# Design review: a minibinder against a bAvd-like domain

The target was a bAvd-like domain-containing protein from the Patescibacteria group.

Target sequence: MSITRKLVQTYKLWHEFLAKFPKHSKHTLGTKIDLLFLETIEFIVGANYTDKIEKIISLKRASVKLDLLKFFLQISWEVKSLDNKKYISLSEKLNEIGRMLGGWIKSIK

Starting binder, 91 residues: MDFQEELLLKIVEFLEKTGGKRDGAYDIIIFYFWVKENGLTFEELVADNEDKDKKELEFLEFMKEFKKKYSKKEIKEKAKKEAKKVKKRNQ

Backbone model:
Amino acid sequence: MSITRKLVQTYKLWHEFLAKFPKHSKHTLGTKIDLLFLETIEFIVGANYTDKIEKIISLKRASVKLDLLKFFLQISWEVKSLDNKKYISLSEKLNEIGRMLGGWIKSIK
Amino acid sequence: MDFQEELLLKIVEFLEKTGGKRDGAYDIIIFYFWVKENGLTFEELVADNEDKDKKELEFLEFMKEFKKKYSKKEIKEKAKKEAKKVKKRNQ
Repeated sequence: MSITRKLVQTYKLWHEFLAKFPKHSKHTLGTKIDLLFLETIEFIVGANYTDKIEKIISLKRASVKLDLLKFFLQISWEVKSLDNKKYISLSEKLNEIGRMLGGWIKSIK
Repeated sequence: MDFQEELLLKIVEFLEKTGGKRDGAYDIIIFYFWVKENGLTFEELVADNEDKDKKELEFLEFMKEFKKKYSKKEIKEKAKKEAKKVKKRNQ
């Protein structure tokens, strides 16, 4: 399965969880996580349509956004906006995506 | 009490009860100190503006340097001291 398809599937799962996000966190944590997901997708998709130099830049930007995405998901778990099962399901998928992204960047250098 | 102060208090309580999960709790403590040192609010950090990408990179670099400078034990003690100040400041 491609990195893009896996990331979009993870986003769909997140979107389901966002619908039930606690009201007090939805417009801060929820919105930030949603934006980071979409930005990660954007940079990964865009990397498929660029030359080698721009591809590396786009993939490194995706890596930064993915790291922040994992961080804010962890905050959401710590403040109980996501339960253990929801957090684990997202984090396992994002960790695999992170390994795939790291491999892709390495393959270009 | 603002969001980052509430978050700090929750994370310190968690570390005291569990002996500390390694990565996440300490990263959240470092996030608090970065926000405090830069005079930011959580709302400013989550805002979709032209500076957000720059601030995000600055935070990640701050976290990297903070972890080089302080051990987990030192980070925990800094957080406990700050949590006391937060509680006093909000009572």

The site was helical, with a hydrophobic patch formed by target L68, F71, F72 and I75. It also included a charged group, K32, E39 and K65, and a mixed stretch of Q74, W77, E78 and V79. In the starting binder, helices 1 and 2 lay against target F71, I75 and E78, helix 3 met T28, L29 and K32, and helix 4 faced L68 and the charged group.

All structures and binding effects here were computed, not measured, and may be mistaken.

## 1. L45F

L45F ranked higher than the starting design and was carried forward. In binder helix 3, leucine had only grazed target K32, whereas phenylalanine rested against target F72. Binder V46 also reached F72, while binder F42 lost target T28. Better coverage of F72 may have supplied the gain, though that need not mean a ring was required.

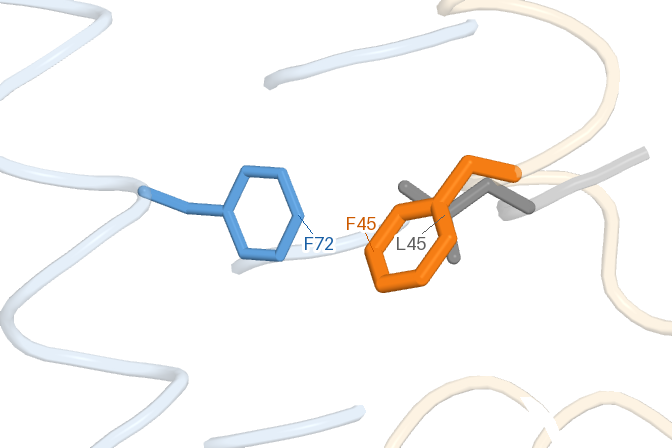
L45F beside target F72, with the old side chain gray, the new one orange and the target residue blue. Dashes in these pictures mark polar contacts in a single prediction; the text counts only contacts that most of the models share.

## 2. G39N

G39N left the ranking about the same and was not kept. Neither glycine nor asparagine at this binder loop position made steady contact with the target.

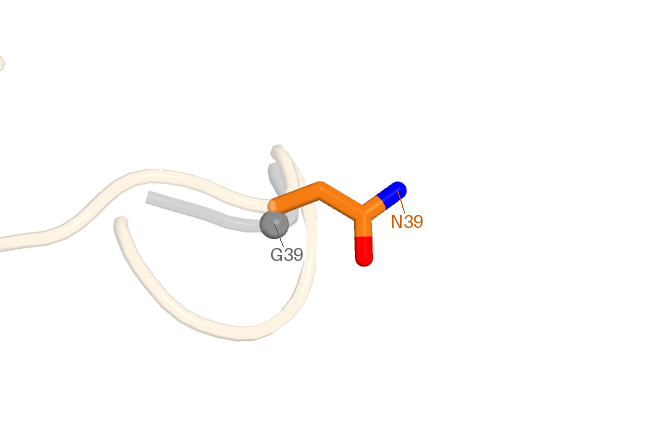
G39N, with no target residue near enough to draw.

## 3. F45Y

F45Y gave a poorer predicted binder, so F45 stayed. Tyrosine still met target F72, but its hydroxyl may have been awkward to accommodate beside a hydrophobic surface. Binder E56 also came near the similarly charged target E39.

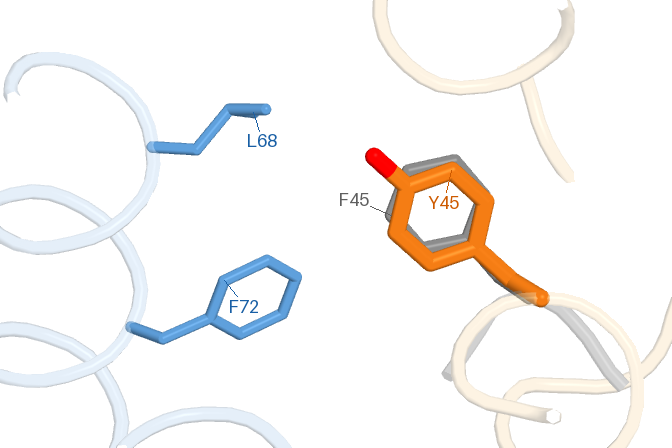
F45Y with target L68 and F72.

## 4. V46Y

V46Y ranked far lower and was dropped. The valine, in binder helix 3, had nestled against target T28, K32 and F72. With tyrosine, the binder could not be placed reliably, suggesting that this spot had no room for a large ring.

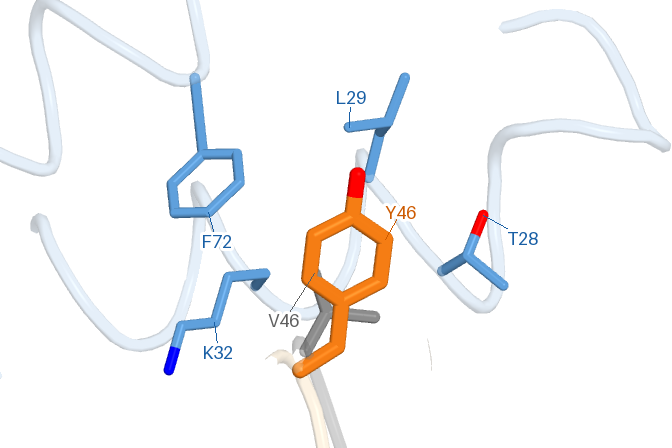
V46Y with target T28, L29, K32 and F72.

## 5. K10I

K10I was computed to be strongly favorable and joined L45F in the best design so far. Lysine in binder helix 1 had brushed target E78, and isoleucine only brushed E78 and V79. Such light contacts did not explain so large a gain.

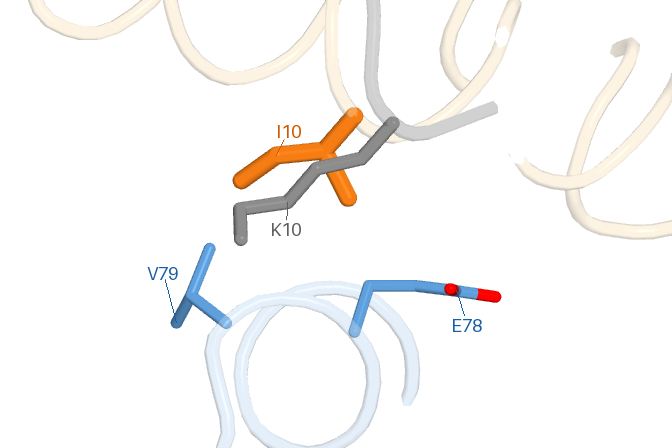
K10I with target E78 and V79.

## 6. I10F/I28F/V46E

I10F/I28F/V46E ranked far worse, gave no dependable binding arrangement and was discarded. Binder I10 had skimmed target E78 and V79, I28 had sat against F71, Q74 and I75, and V46 against T28, K32 and F72. Crowding at position 28 or a charge beside target F72 could have hurt, but the effects were not separable.

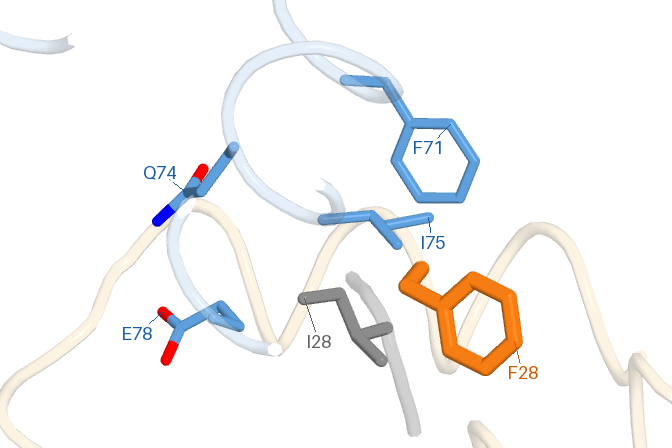
I28F with target F71, Q74, I75 and E78.

## 7. G24F

G24F produced a much poorer predicted binder, and glycine was retained. This loop residue had scarcely reached target Q74, while phenylalanine lay against Q74, W77 and E78. In exchange, binder R22 lost its packing with target W77 and its salt bridge to E78, and binder I28 lost Q74. The ring apparently displaced interactions worth more than its own.

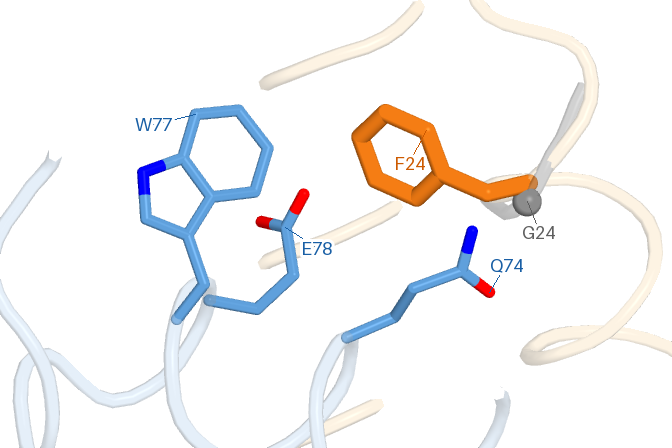
G24F with target Q74, W77 and E78.

## 8. K76L

K76L ranked better and was adopted. Neither side chain at this position in binder helix 5 held a steady target contact, so the interface offered no explanation. An effect on the binder's own fold was possible.

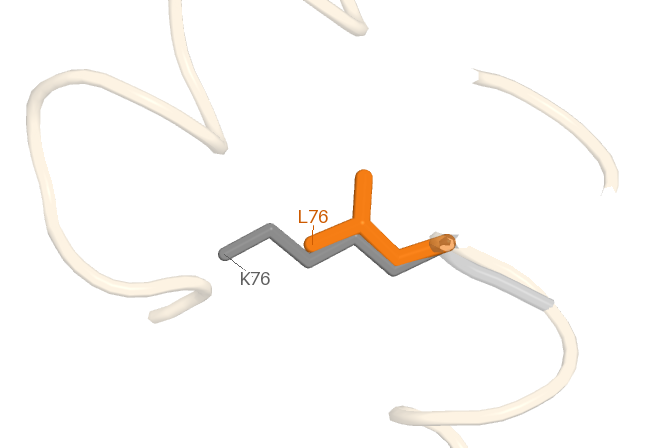
K76L, with no target residue within drawing range.

## 9. G24Y/F31Y/K52R

G24Y/F31Y/K52R was computed to be highly unfavorable and was set aside, with no reliable model of the complex. Previously, binder G24 had grazed target Q74, F31 had met F71, and K52 had touched L35 while forming a salt bridge with E39. Bulk at position 24 was a suspect, given G24F, but the added hydroxyl at 31 or the larger charged group at 52 could also have contributed.

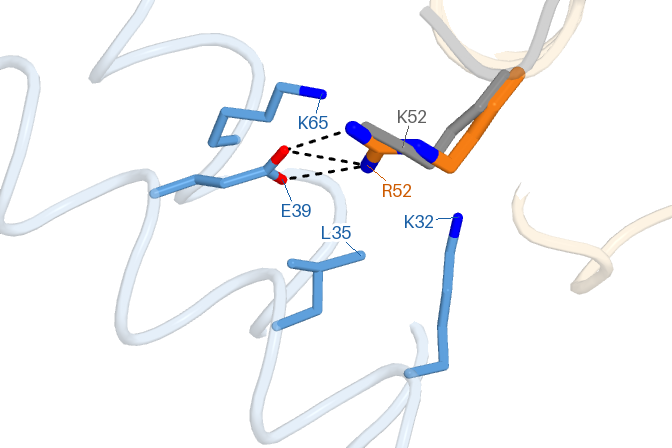
K52R with target K32, L35, E39 and K65.

## 10. F14A/V35L/G39N

F14A/V35L/G39N was a better predicted binder, and all three mutations were carried forward. None of these positions steadily touched the target before or after, yet binder F31 gained contacts with target F72 and I75. Repacking within the binder may have seated helix 2 better. G39N had been neutral alone in an earlier background, but no single mutation could be credited.

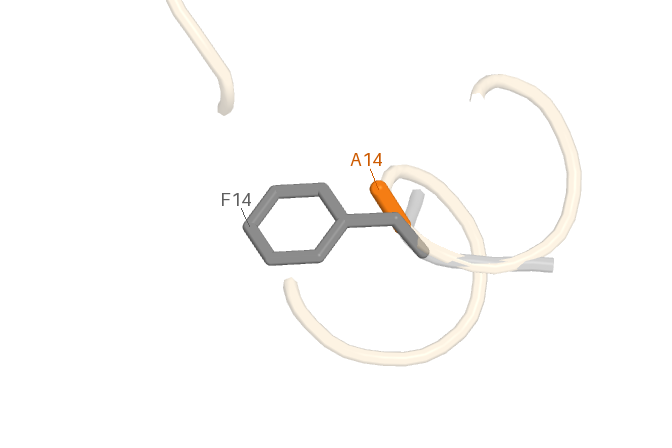
F14A, with no target residue close enough to show.

## 11. F59S

With F59S, the candidate ranked far lower and was rejected. The phenylalanine in binder helix 4 had covered target L68 and F71, and with serine the binder's placement became uncertain. A small polar side chain probably could not shield this hydrophobic surface from water.

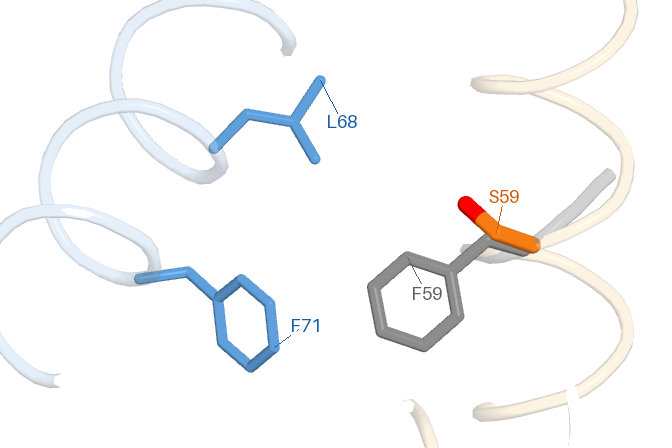
F59S laid onto the earlier design's pose, with target L68 and F71.

## 12. R22L/D27L/E56W

R22L/D27L/E56W ranked much worse, lacked a trustworthy bound model and was not kept. Binder R22 had lain against target W77 and paired with E78, and D27 had touched F71. Binder E56 had bridged to target K32 and K65 and met L68, despite the like charge of nearby E39. Removing those salt bridges was a plausible cause, as was tryptophan's bulk, but neither was isolated.

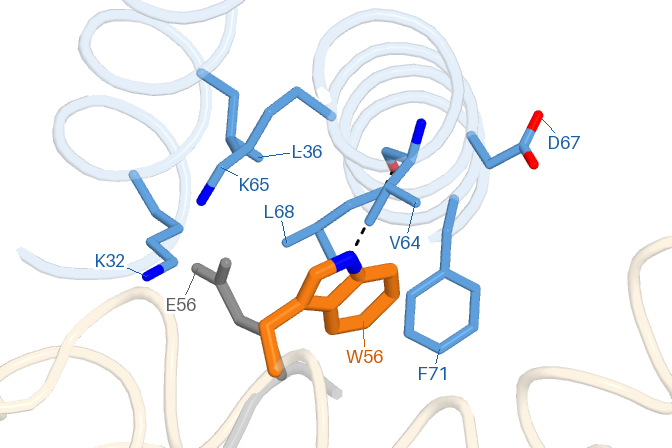
E56W with target K32, L36, V64, K65, D67, L68 and F71.

## 13. V46A

V46A ranked about level with the best design so far, and valine stayed. Alanine kept the contact with target K32 but gave up T28 and F72, while binder F42 picked up T28, perhaps compensating. Set beside V46Y, this suggested that the position tolerated shrinking far better than enlargement.

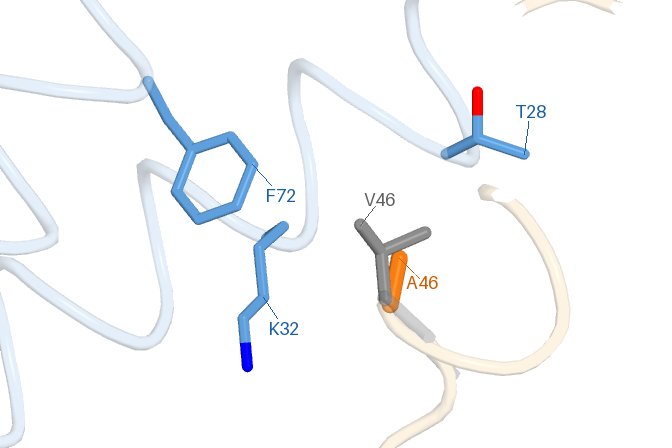
V46A with target T28, K32 and F72.

## 14. I11K

I11K was a far poorer predicted binder and was dropped. In binder helix 1, lysine preserved isoleucine's packing against target E78 and added a salt bridge to it. Binder I28 also reached E78, and a backbone hydrogen bond to target Q74 shifted from binder D23 to G24. These contacts did not account for the fall; partly burying a charge may have cost more than the salt bridge returned.

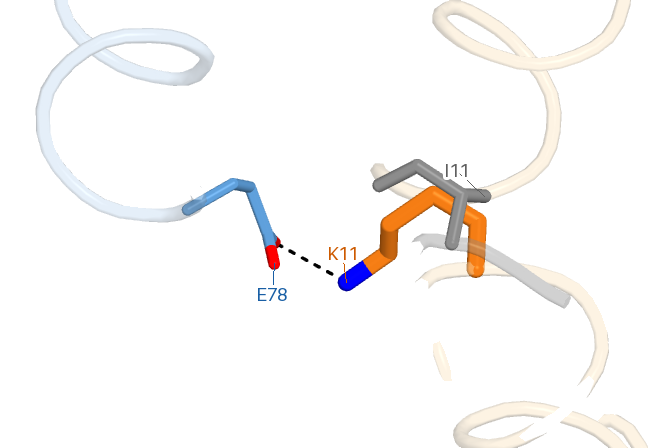
I11K with target E78.

## 15. D27N

D27N was computed to be roughly neutral, and aspartate remained. Both residues, in binder helix 2, leaned on target F71, suggesting that this contact relied on their similar shape more than on charge.

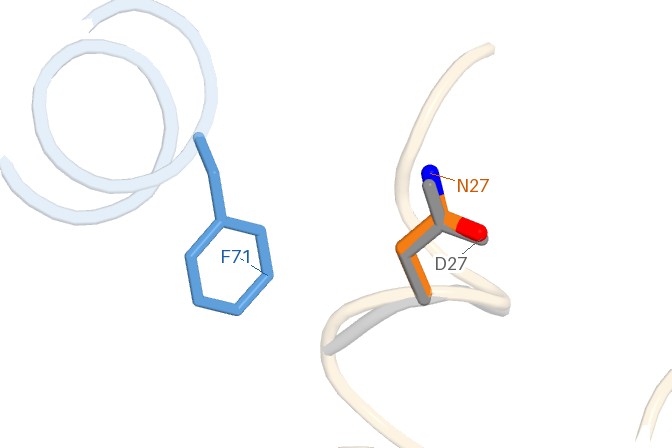
D27N with target F71.

## 16. F31I

F31I ranked far lower, so phenylalanine was kept. Its ring had reached from binder helix 2 across target F71, F72 and I75, and with isoleucine no convincing complex emerged. Hydrophobicity alone seemed insufficient, as the shorter, branched side chain probably could not span the same surface.

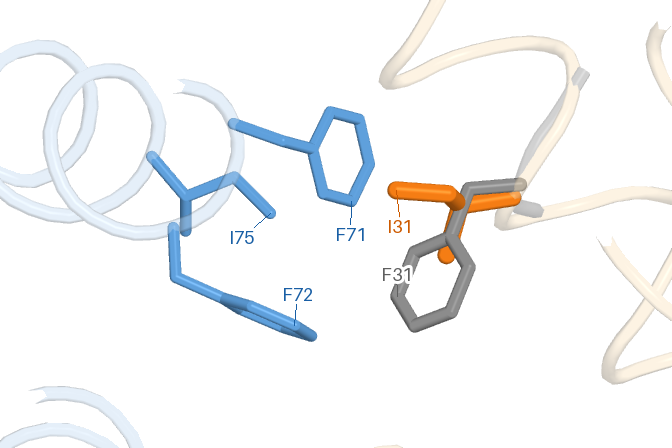
F31I laid onto the earlier design's pose, with target F71, F72 and I75.

## 17. I11Y/A25N/V46Q

I11Y/A25N/V46Q was computed to be very unfavorable and was discarded. Where binder A25 had grazed target Q74, asparagine packed against it and hydrogen-bonded to it, adding a backbone hydrogen bond with E78. However, binder Y11 only skimmed E78, and Q46 traded valine's packing for faint contacts with target H27, T28, T31 and K32.

Binder F3 moved from target I75 and V79 to T28 and L29, binder L7 gained V79, and binder R22 lost W77. The interface appeared to have rearranged, with no one mutation identifiable as the cause.

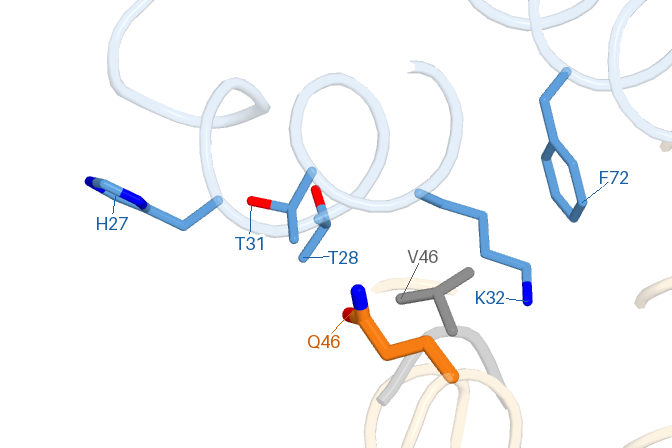
V46Q with target H27, T28, T31, K32 and F72.

## 18. F45V

F45V made little difference to the ranking and was not adopted. Valine lost target F72 and merely brushed K32, and binder F59 lost target L68. The contacts did not explain this tolerance. Possibly the ring mattered less once binder F31 also covered F72.

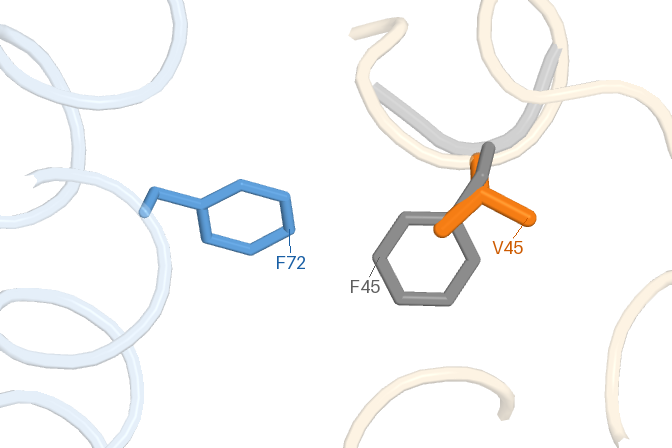
F45V with target F72.

## The final design and what the target favored

The best design overall was candidate 10, carrying K10I/F14A/V35L/G39N/L45F/K76L. It ranked far higher than the start, and its interface was predicted with confidence.

Final sequence: MDFQEELLLIIVEALEKTGGKRDGAYDIIIFYFWLKENNLTFEEFVADNEDKDKKELEFLEFMKEFKKKYSKKEILEKAKKEAKKVKKRNQ

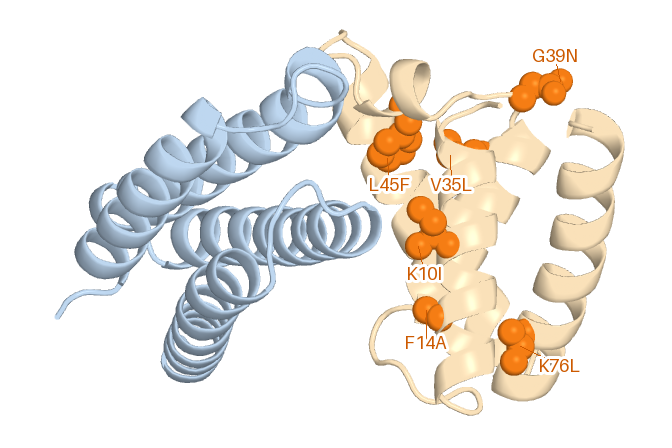
The final complex, with the target pale blue, the binder pale orange and side chains that differ from the start as orange spheres.

The predictions favored broad hydrophobic cover of target L68, F71, F72 and I75. Phenylalanines at binder positions 31 and 59 had the clearest support, accompanied by F3, L7, I28, F42 and L60. Position 45 favored phenylalanine over leucine or tyrosine, although valine later matched it. Position 46 suited a small nonpolar residue, and 27 accepted aspartate or asparagine. Isoleucine was strongly preferred to lysine at 10 and 11, and mutations away from the interface also helped.

Around this core, the modelled salt bridges joined binder R22 to target E78, K52 to E39, D53 to K65, and E56 to K32 and K65. None of these binder residues was mutated alone, so their individual worth remained uncertain.

The predictions argued against large rings at binder positions 24 and 46, against shrinking F31 or F59, and against a lysine at 11, even though it formed a salt bridge with the target.